# Shaping a nanobody against ribosomal protein uL24

The target is uL24, a protein of the large ribosomal subunit, from the Parcubacteria group.

Target sequence: MNFKSGEQVIIIKGQSRGKKGKILQVFPKKNLVVVEGVNERTRHIRNRRGRDKGQKVSFFAPLNVANVMLFCSKCNKPRRNKIFVSTDGKKQKVCVKCNSVFGI

The site lies mostly on β-strands. It combines nonpolar side chains (L24, F27, V34, I45, V57, F59, F60, P62) with polar and charged ones (Q25, E36, R41, R43).

Starting nanobody: QVQLQESGGGLVQPGGSLRLSCAASGSTVILDRMGWYRQAPGKQRELVAAIMSGGGTSYADSVKGRFTISRDNAKNTVYLQMNSLKPEDTAVYYCTAVDFETDRGYWGQGTQVTVSS

The two are predicted to dock like this:
Amino acid sequence: MNFKSGEQVIIIKGQSRGKKGKILQVFPKKNLVVVEGVNERTRHIRNRRGRDKGQKVSFFAPLNVANVMLFCSKCNKPRRNKIFVSTDGKKQKVCVKCNSVFGI
Amino acid sequence: QVQLQESGGGLVQPGGSLRLSCAASGSTVILDRMGWYRQAPGKQRELVAAIMSGGGTSYADSVKGRFTISRDNAKNTVYLQMNSLKPEDTAVYYCTAVDFETDRGYWGQGTQVTVSS
Repeated sequence: MNFKSGEQVIIIKGQSRGKKGKILQVFPKKNLVVVEGVNERTRHIRNRRGRDKGQKVSFFAPLNVANVMLFCSKCNKPRRNKIFVSTDGKKQKVCVKCNSVFGI
Repeated sequence: QVQLQESGGGLVQPGGSLRLSCAASGSTVILDRMGWYRQAPGKQRELVAAIMSGGGTSYADSVKGRFTISRDNAKNTVYLQMNSLKPEDTAVYYCTAVDFETDRGYWGQGTQVTVSS
């Protein structure tokens, strides 16, 4: 899984194509991600005896990772990443075109 | 089968703090998303904050920097720390949860938060 929570992505396939958002959760084994603002679904409360008839919960449902790419805010485009190793040995994902760090 | 029970609401002065808790019972799995909605009298319900099982958070713009959502997955419990409370935060706060595997959402009974002098 090349994606981590907190990274900015853009949807490249499907009904949500073109939408951007922050990854809220990754499911590496299932190749799914949850992206803020994308794939919103609404579910009703199951049969309970309360007075709150018709209450709903909305959430951003998982998407397949094949539908998303990292989004470079400097290039303002979906971009692939490469790994940059700083002088202290820390690894960072950087945009292949402009070398800006993803997640900043 | 999943039931959500809120606690921690009450009356507080402007500038004050409250901590809401919501425990989920009847689930054998960690709920994928837990969160809080609120509804003031005469207003539509609005999402306040949500947190994923892995810790990713989302906040309404009106509460960013003042409210913090957190969870304890071992207890299936979500918390909302509310600081710098304003009169416009007055509402019934509802705990919510979503289980992606069953595609089901759950909603608590609500706890009243009142911010008034």

Residues are numbered sequentially along each chain, not by an antibody scheme. All structures and outcomes here are computed and may not match real binding.

## 1. M52L

Q: Is the M52L variant predicted to bind less well than the starting design?

A: Yes, less well. In CDR2, the binder's M52 rests against target L24, Q25 and V34. With leucine, the model finds no reliable binding mode. A shorter, branched side chain may fit less easily in this setting.

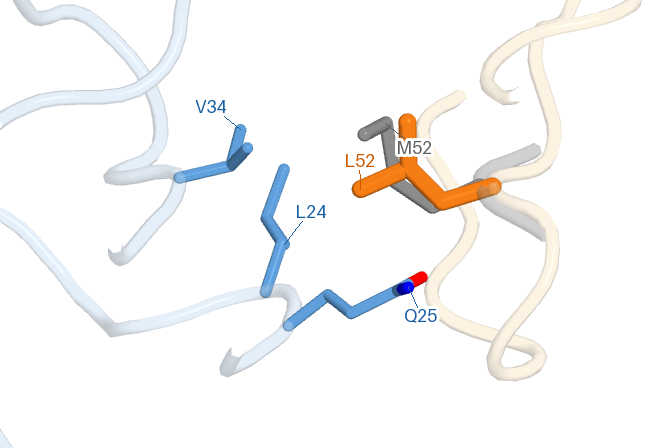
M52L near target L24, Q25 and V34, with the old side chain gray, the new one orange and target residues blue. Throughout, dashed lines are the polar contacts of just the one model drawn; a bond that most other predictions lack is treated as absent in the text.

## 2. G54N

Q: Is the predicted effect of G54N on affinity positive, negative or null?

A: Strongly negative. The backbone of binder G54, in CDR2, hydrogen-bonds to target Q25. Asparagine could in principle keep that bond, so the contacts do not explain why the placement becomes uncertain.

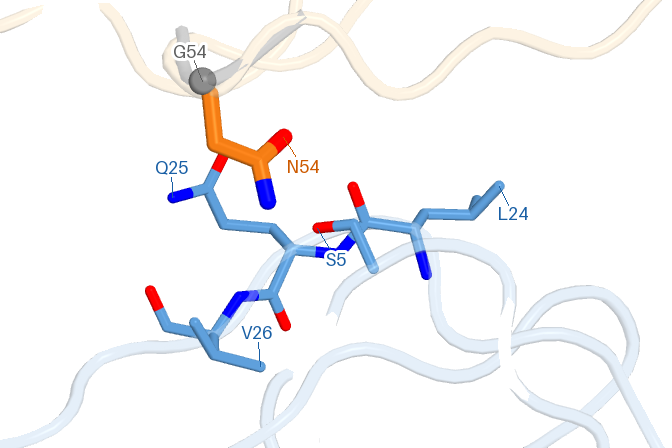
G54N overlaid on the earlier pose, near target S5, L24, Q25 and V26.

## 3. S58Y/T96L/F100D

Q: Tighter or looser predicted binding after S58Y/T96L/F100D?

A: Much looser, with no dependable pose. Binder S58 (CDR2) had hydrogen-bonded to target E36. In CDR3, T96 had touched target V57, and F100 had nestled among target F27, V34, F59 and P62. Putting a charge in that oily patch is a plausible cause, but no change is isolated.

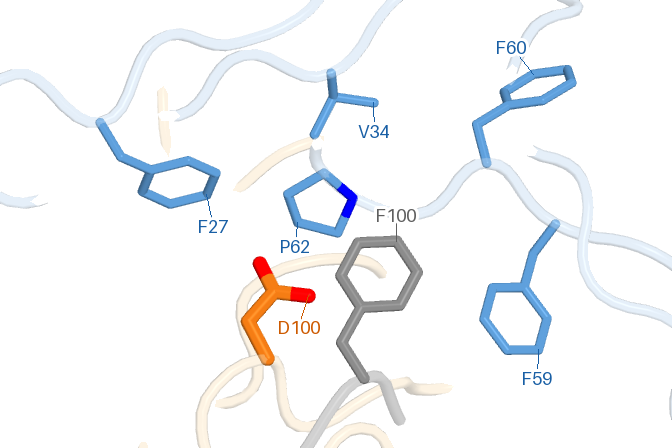
F100D among target F27, V34, F59, F60 and P62.

## 4. T96Y

Q: Is this binder improved by T96Y?

A: It appears not; predicted binding worsens sharply. The binder's small T96 sits against target V57, and the tyrosine variant has no convincing placement. The ring may be too bulky.

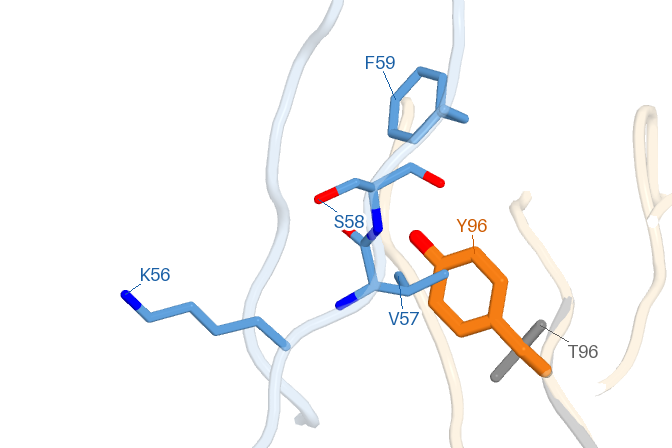
T96Y overlaid on the earlier pose, near target K56, V57, S58 and F59.

## 5. G105A

Q: Is the G105A variant expected to bind less well than the running best?

A: Yes, far less well. Binder G105, in CDR3, only grazes target I45 and V57. Alanine leaves the pose unresolved, which such faint contacts do not explain.

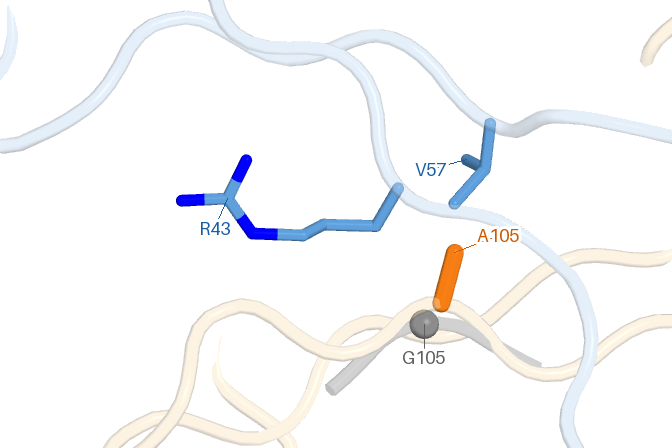
G105A overlaid on the earlier pose, near target R43 and V57.

## 6. G54K

Q: What is the modelled effect of G54K on affinity?

A: Positive. Binder K54 keeps the backbone hydrogen bond to target Q25 and also lies against that residue, while binder S53 gains its own backbone bond to Q25. Lysine's long, flexible chain may supply packing that asparagine cannot. This variant becomes the running best.

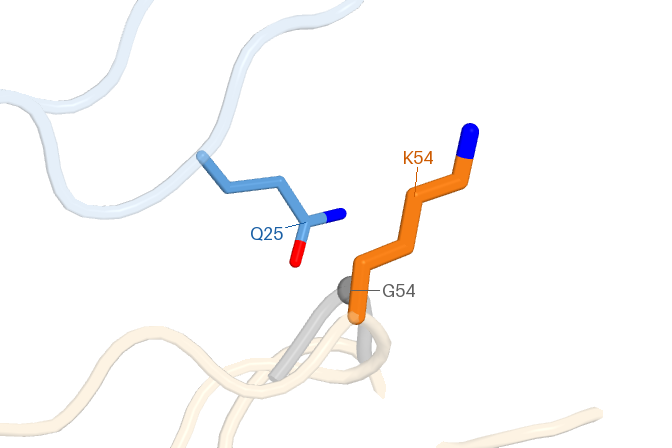
G54K beside target Q25.

## 7. G105P

Q: Tighter or looser predicted binding after G105P?

A: Much looser. The glycine's light touch on target I45 and V57 gives way to an uncertain pose. Proline restricts the backbone, which CDR3 may not accommodate in this sequence.

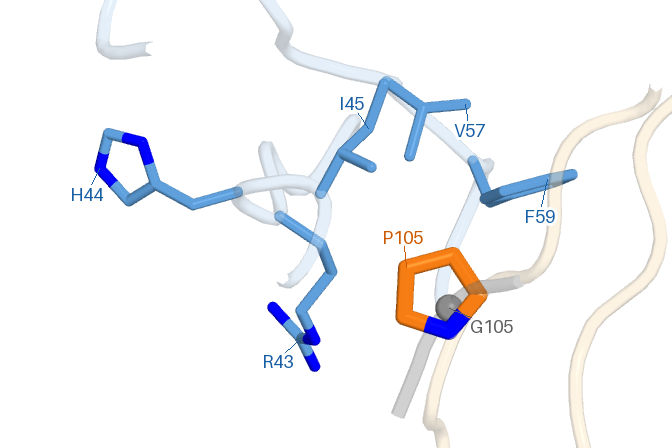
G105P near target R43, H44, I45, V57 and F59.

## 8. D103R

Q: Does D103R improve the binder?

A: It appears not; computed binding is far weaker, with no trustworthy pose. Binder D103, in CDR3, leans on target R43 and forms a salt bridge with it. Reversing the charge probably turns attraction into repulsion.

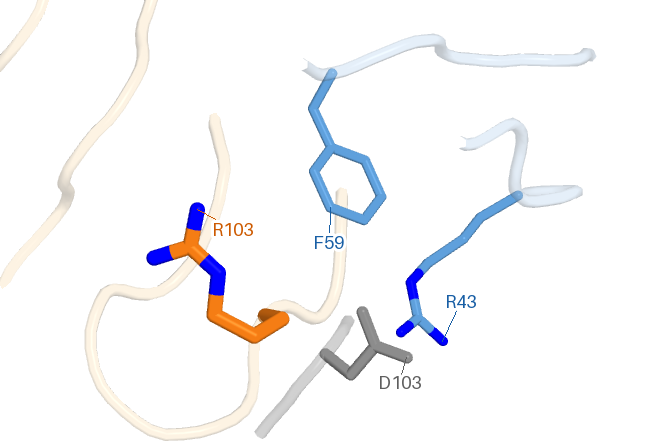
D103R near target R43 and F59.

## 9. S53N/S58T/G105S

Q: Is S53N/S58T/G105S predicted to bind less well than the running best?

A: Yes, by a wide margin. The binder's CDR2 serines had hydrogen-bonded to the target, S53 to Q25 and S58 to E36, while G105 had brushed target I45 and V57. The model cannot settle on a pose, and the blame cannot be apportioned.

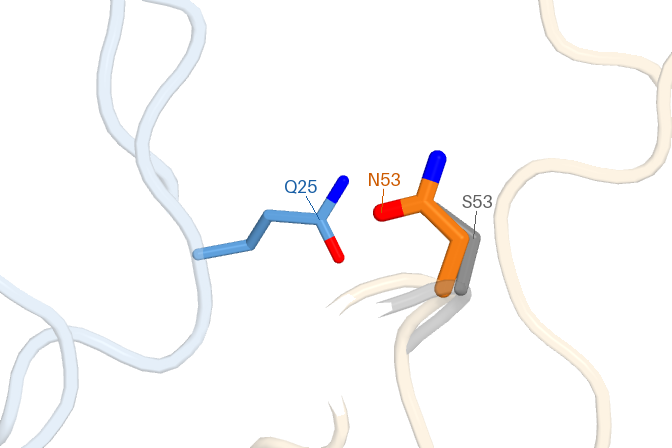
S53N overlaid on the earlier pose, beside target Q25.

## 10. S58Y

Q: Is the expected effect of S58Y positive, negative or null?

A: Positive. The binder trades serine's hydrogen bond to target E36 for a ring spanning target L24, E36 and F60, and binder V98 gains packing on target V57. The broader cover seems to outweigh the lost bond. Variant 3 thus probably suffered from its other changes, though it also lacked K54. Y58 joins the running best.

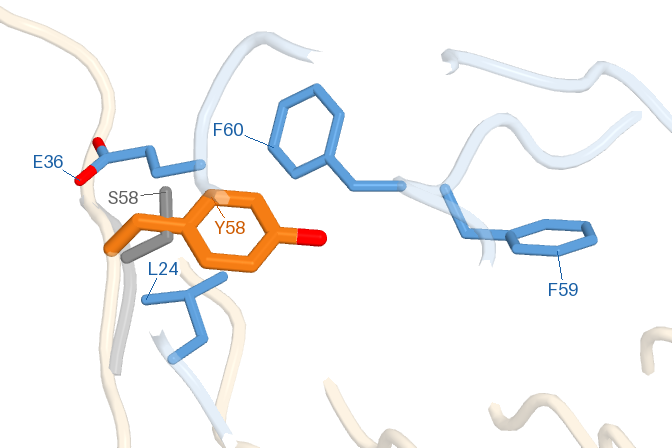
S58Y near target L24, E36, F59 and F60.

## 11. D103E

Q: Tighter or looser modelled binding after D103E?

A: Much looser. The binder's glutamate keeps the salt bridge to target R43 but no longer packs against it, and binder E101 loses its bridge to target K30. The longer side chain may unsettle the loop as it stands.

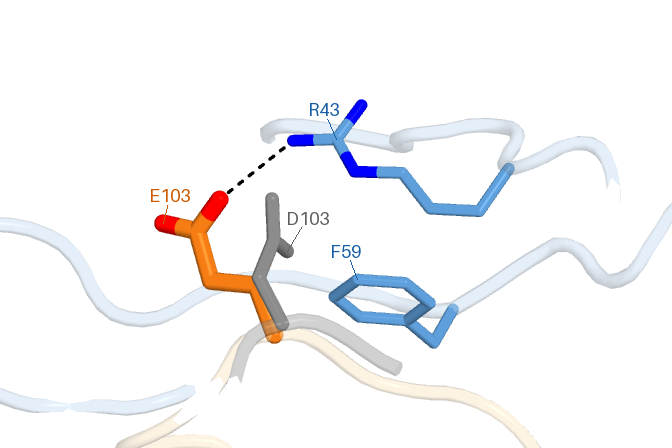
D103E near target R43 and F59.

## 12. R33S/F100L/R104Q

Q: Is this binder improved by R33S/F100L/R104Q?

A: It appears not; predicted binding falls steeply and no pose is credible. Binder R33 (CDR1) had hydrogen-bonded to the backbone of target S58 and rested on target F59. Binder F100 had filled its nonpolar patch, while R104 (CDR3) had no lasting contact. Shrinking two contacting residues may be the cost, but neither is tested alone.

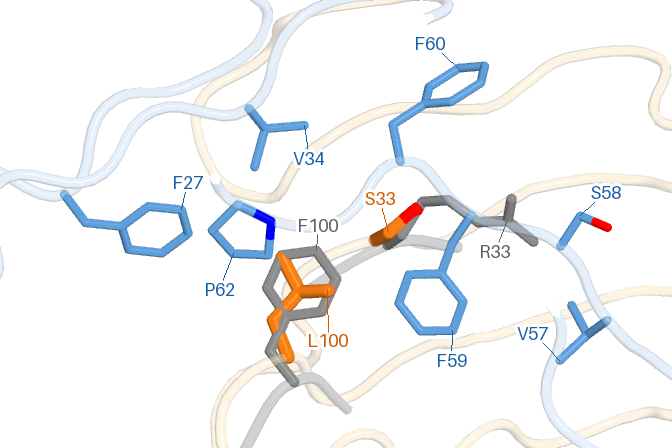
F100L and R33S near target F27, V34, V57, S58, F59, F60 and P62.

## 13. R33Q/M52L/G105P

Q: Is R33Q/M52L/G105P expected to bind less well than the running best?

A: No, it is predicted to bind better. Binder Q33 only skims target S58 and F59, and L52 keeps methionine's contacts. Binder P105 now presses on target R43, I45 and V57, while D103 adds a salt bridge to target R41 and packing on F59.

M52L and G105P each hurt alone in earlier backgrounds, so their value apparently depends on the surrounding sequence. No single change earns the credit, and all three carry forward.

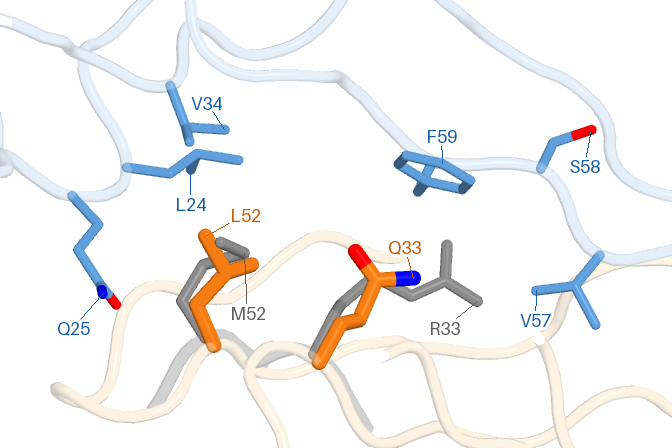
M52L and R33Q near target L24, Q25, V34, V57, S58 and F59.

## 14. S53P

Q: What is the computed effect of S53P on affinity?

A: Negative. Binder S53 hydrogen-bonds to target Q25 through both backbone and side chain, whereas proline hardly reaches it. Proline has neither a backbone NH nor a hydroxyl, which likely explains the loss.

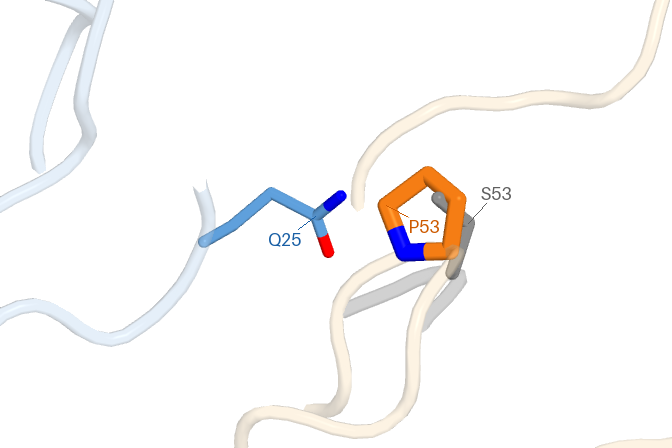
S53P beside target Q25.

## 15. L52F

Q: Tighter or looser predicted binding after L52F?

A: Much looser. The ring meets the same target residues, L24, Q25 and V34, but the contacts around it shift. Binder S53 loses both bonds to target Q25, and framework R45 loses its bond to target Q55. Binder G55 and G56 gain backbone bonds to Q25, and K54 reaches target F27, apparently without compensating. The bulkier residue probably displaces CDR2.

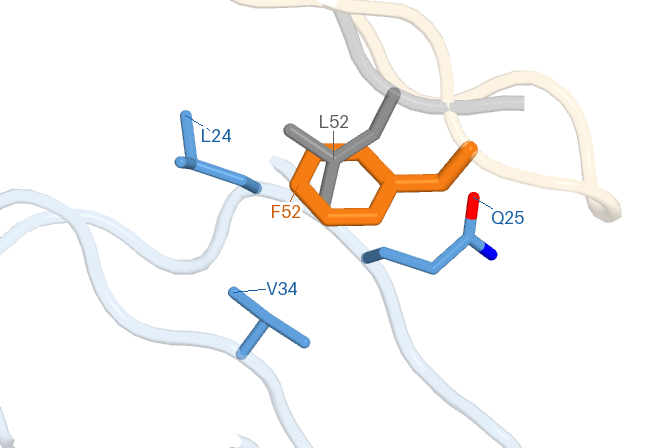
L52F near target L24, Q25 and V34.

## 16. D103E

Q: Does D103E improve the present running best?

A: It appears so; predicted binding tightens. Like the aspartate, binder E103 bridges target R41 and R43 and packs on R43 and F59, while binder R45 loses its bond to target Q55. These contacts do not explain the gain. Unlike in variant 11, the binder now carries Q33, L52 and P105, which may position the loop to suit a longer acid. E103 is kept.

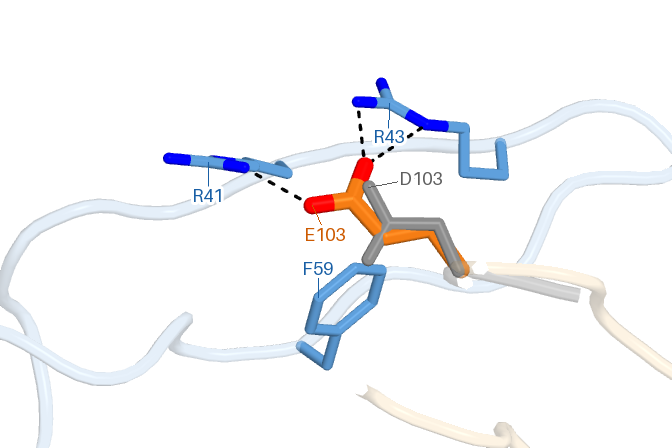
D103E near target R41, R43 and F59.

## 17. Q33Y

Q: Is the Q33Y variant predicted to bind less well than the running best?

A: Yes, less well. In the running best, binder Q33 hydrogen-bonds to the backbone of target S58 and lies on F59. Tyrosine packs on target V57 and F59, and binder F100 gains contact with target V34, but the hydrogen bond disappears. Extra packing seemingly does not repay that loss.

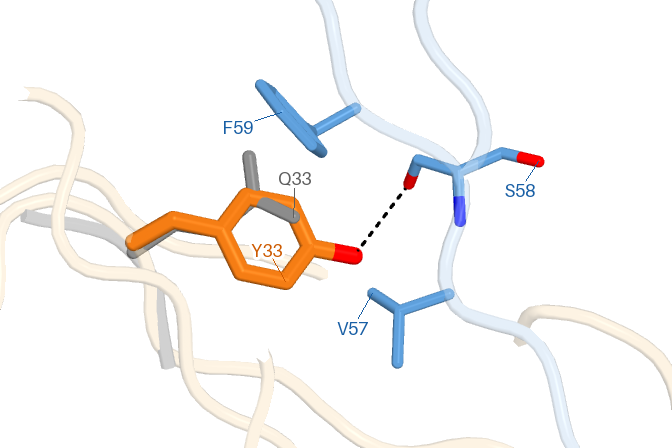
Q33Y near target V57, S58 and F59.

## What this target wants

The best design is variant 16, carrying R33Q/M52L/G54K/S58Y/D103E/G105P. It is predicted to bind far better than the start, with a confidently modelled interface.

Final sequence: QVQLQESGGGLVQPGGSLRLSCAASGSTVILDQMGWYRQAPGKQRELVAAILSKGGTYYADSVKGRFTISRDNAKNTVYLQMNSLKPEDTAVYYCTAVDFETERPYWGQGTQVTVSS

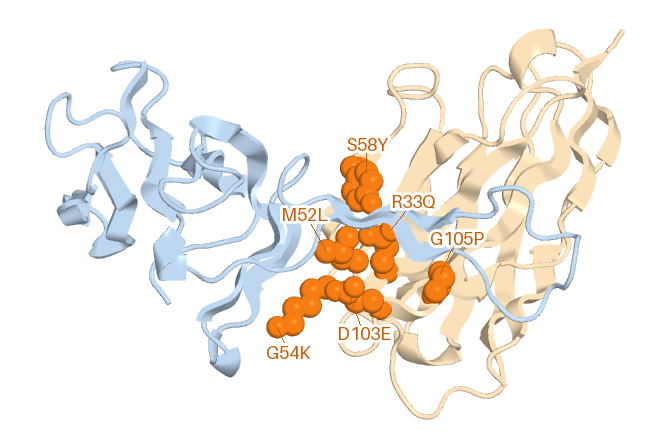
The final complex, with the target pale blue, the binder pale orange and side chains that differ from the start as orange spheres.

In CDR2, the predictions favor leucine at 52 in the final context, S53 and K54 holding target Q25, and tyrosine at 58 covering target L24, E36 and F60. Binder Q33 and framework Y37 hydrogen-bond to the backbone of target S58.

In CDR3, they favor an acid at 103 facing target R41 and R43. Binder T96, V98, F100 and P105, with framework W107, cover the largely nonpolar surface of target F27, I45, V57, F59 and P62.

They disfavor aromatic rings at binder positions 33, 52 and 96, proline at 53, asparagine at 54 and a positive charge at 103. Replacing F100 fares badly too, though it is only tried alongside other changes. L52, E103 and P105 each lower predicted binding in an earlier background, so they are best kept with the sequence that supports them.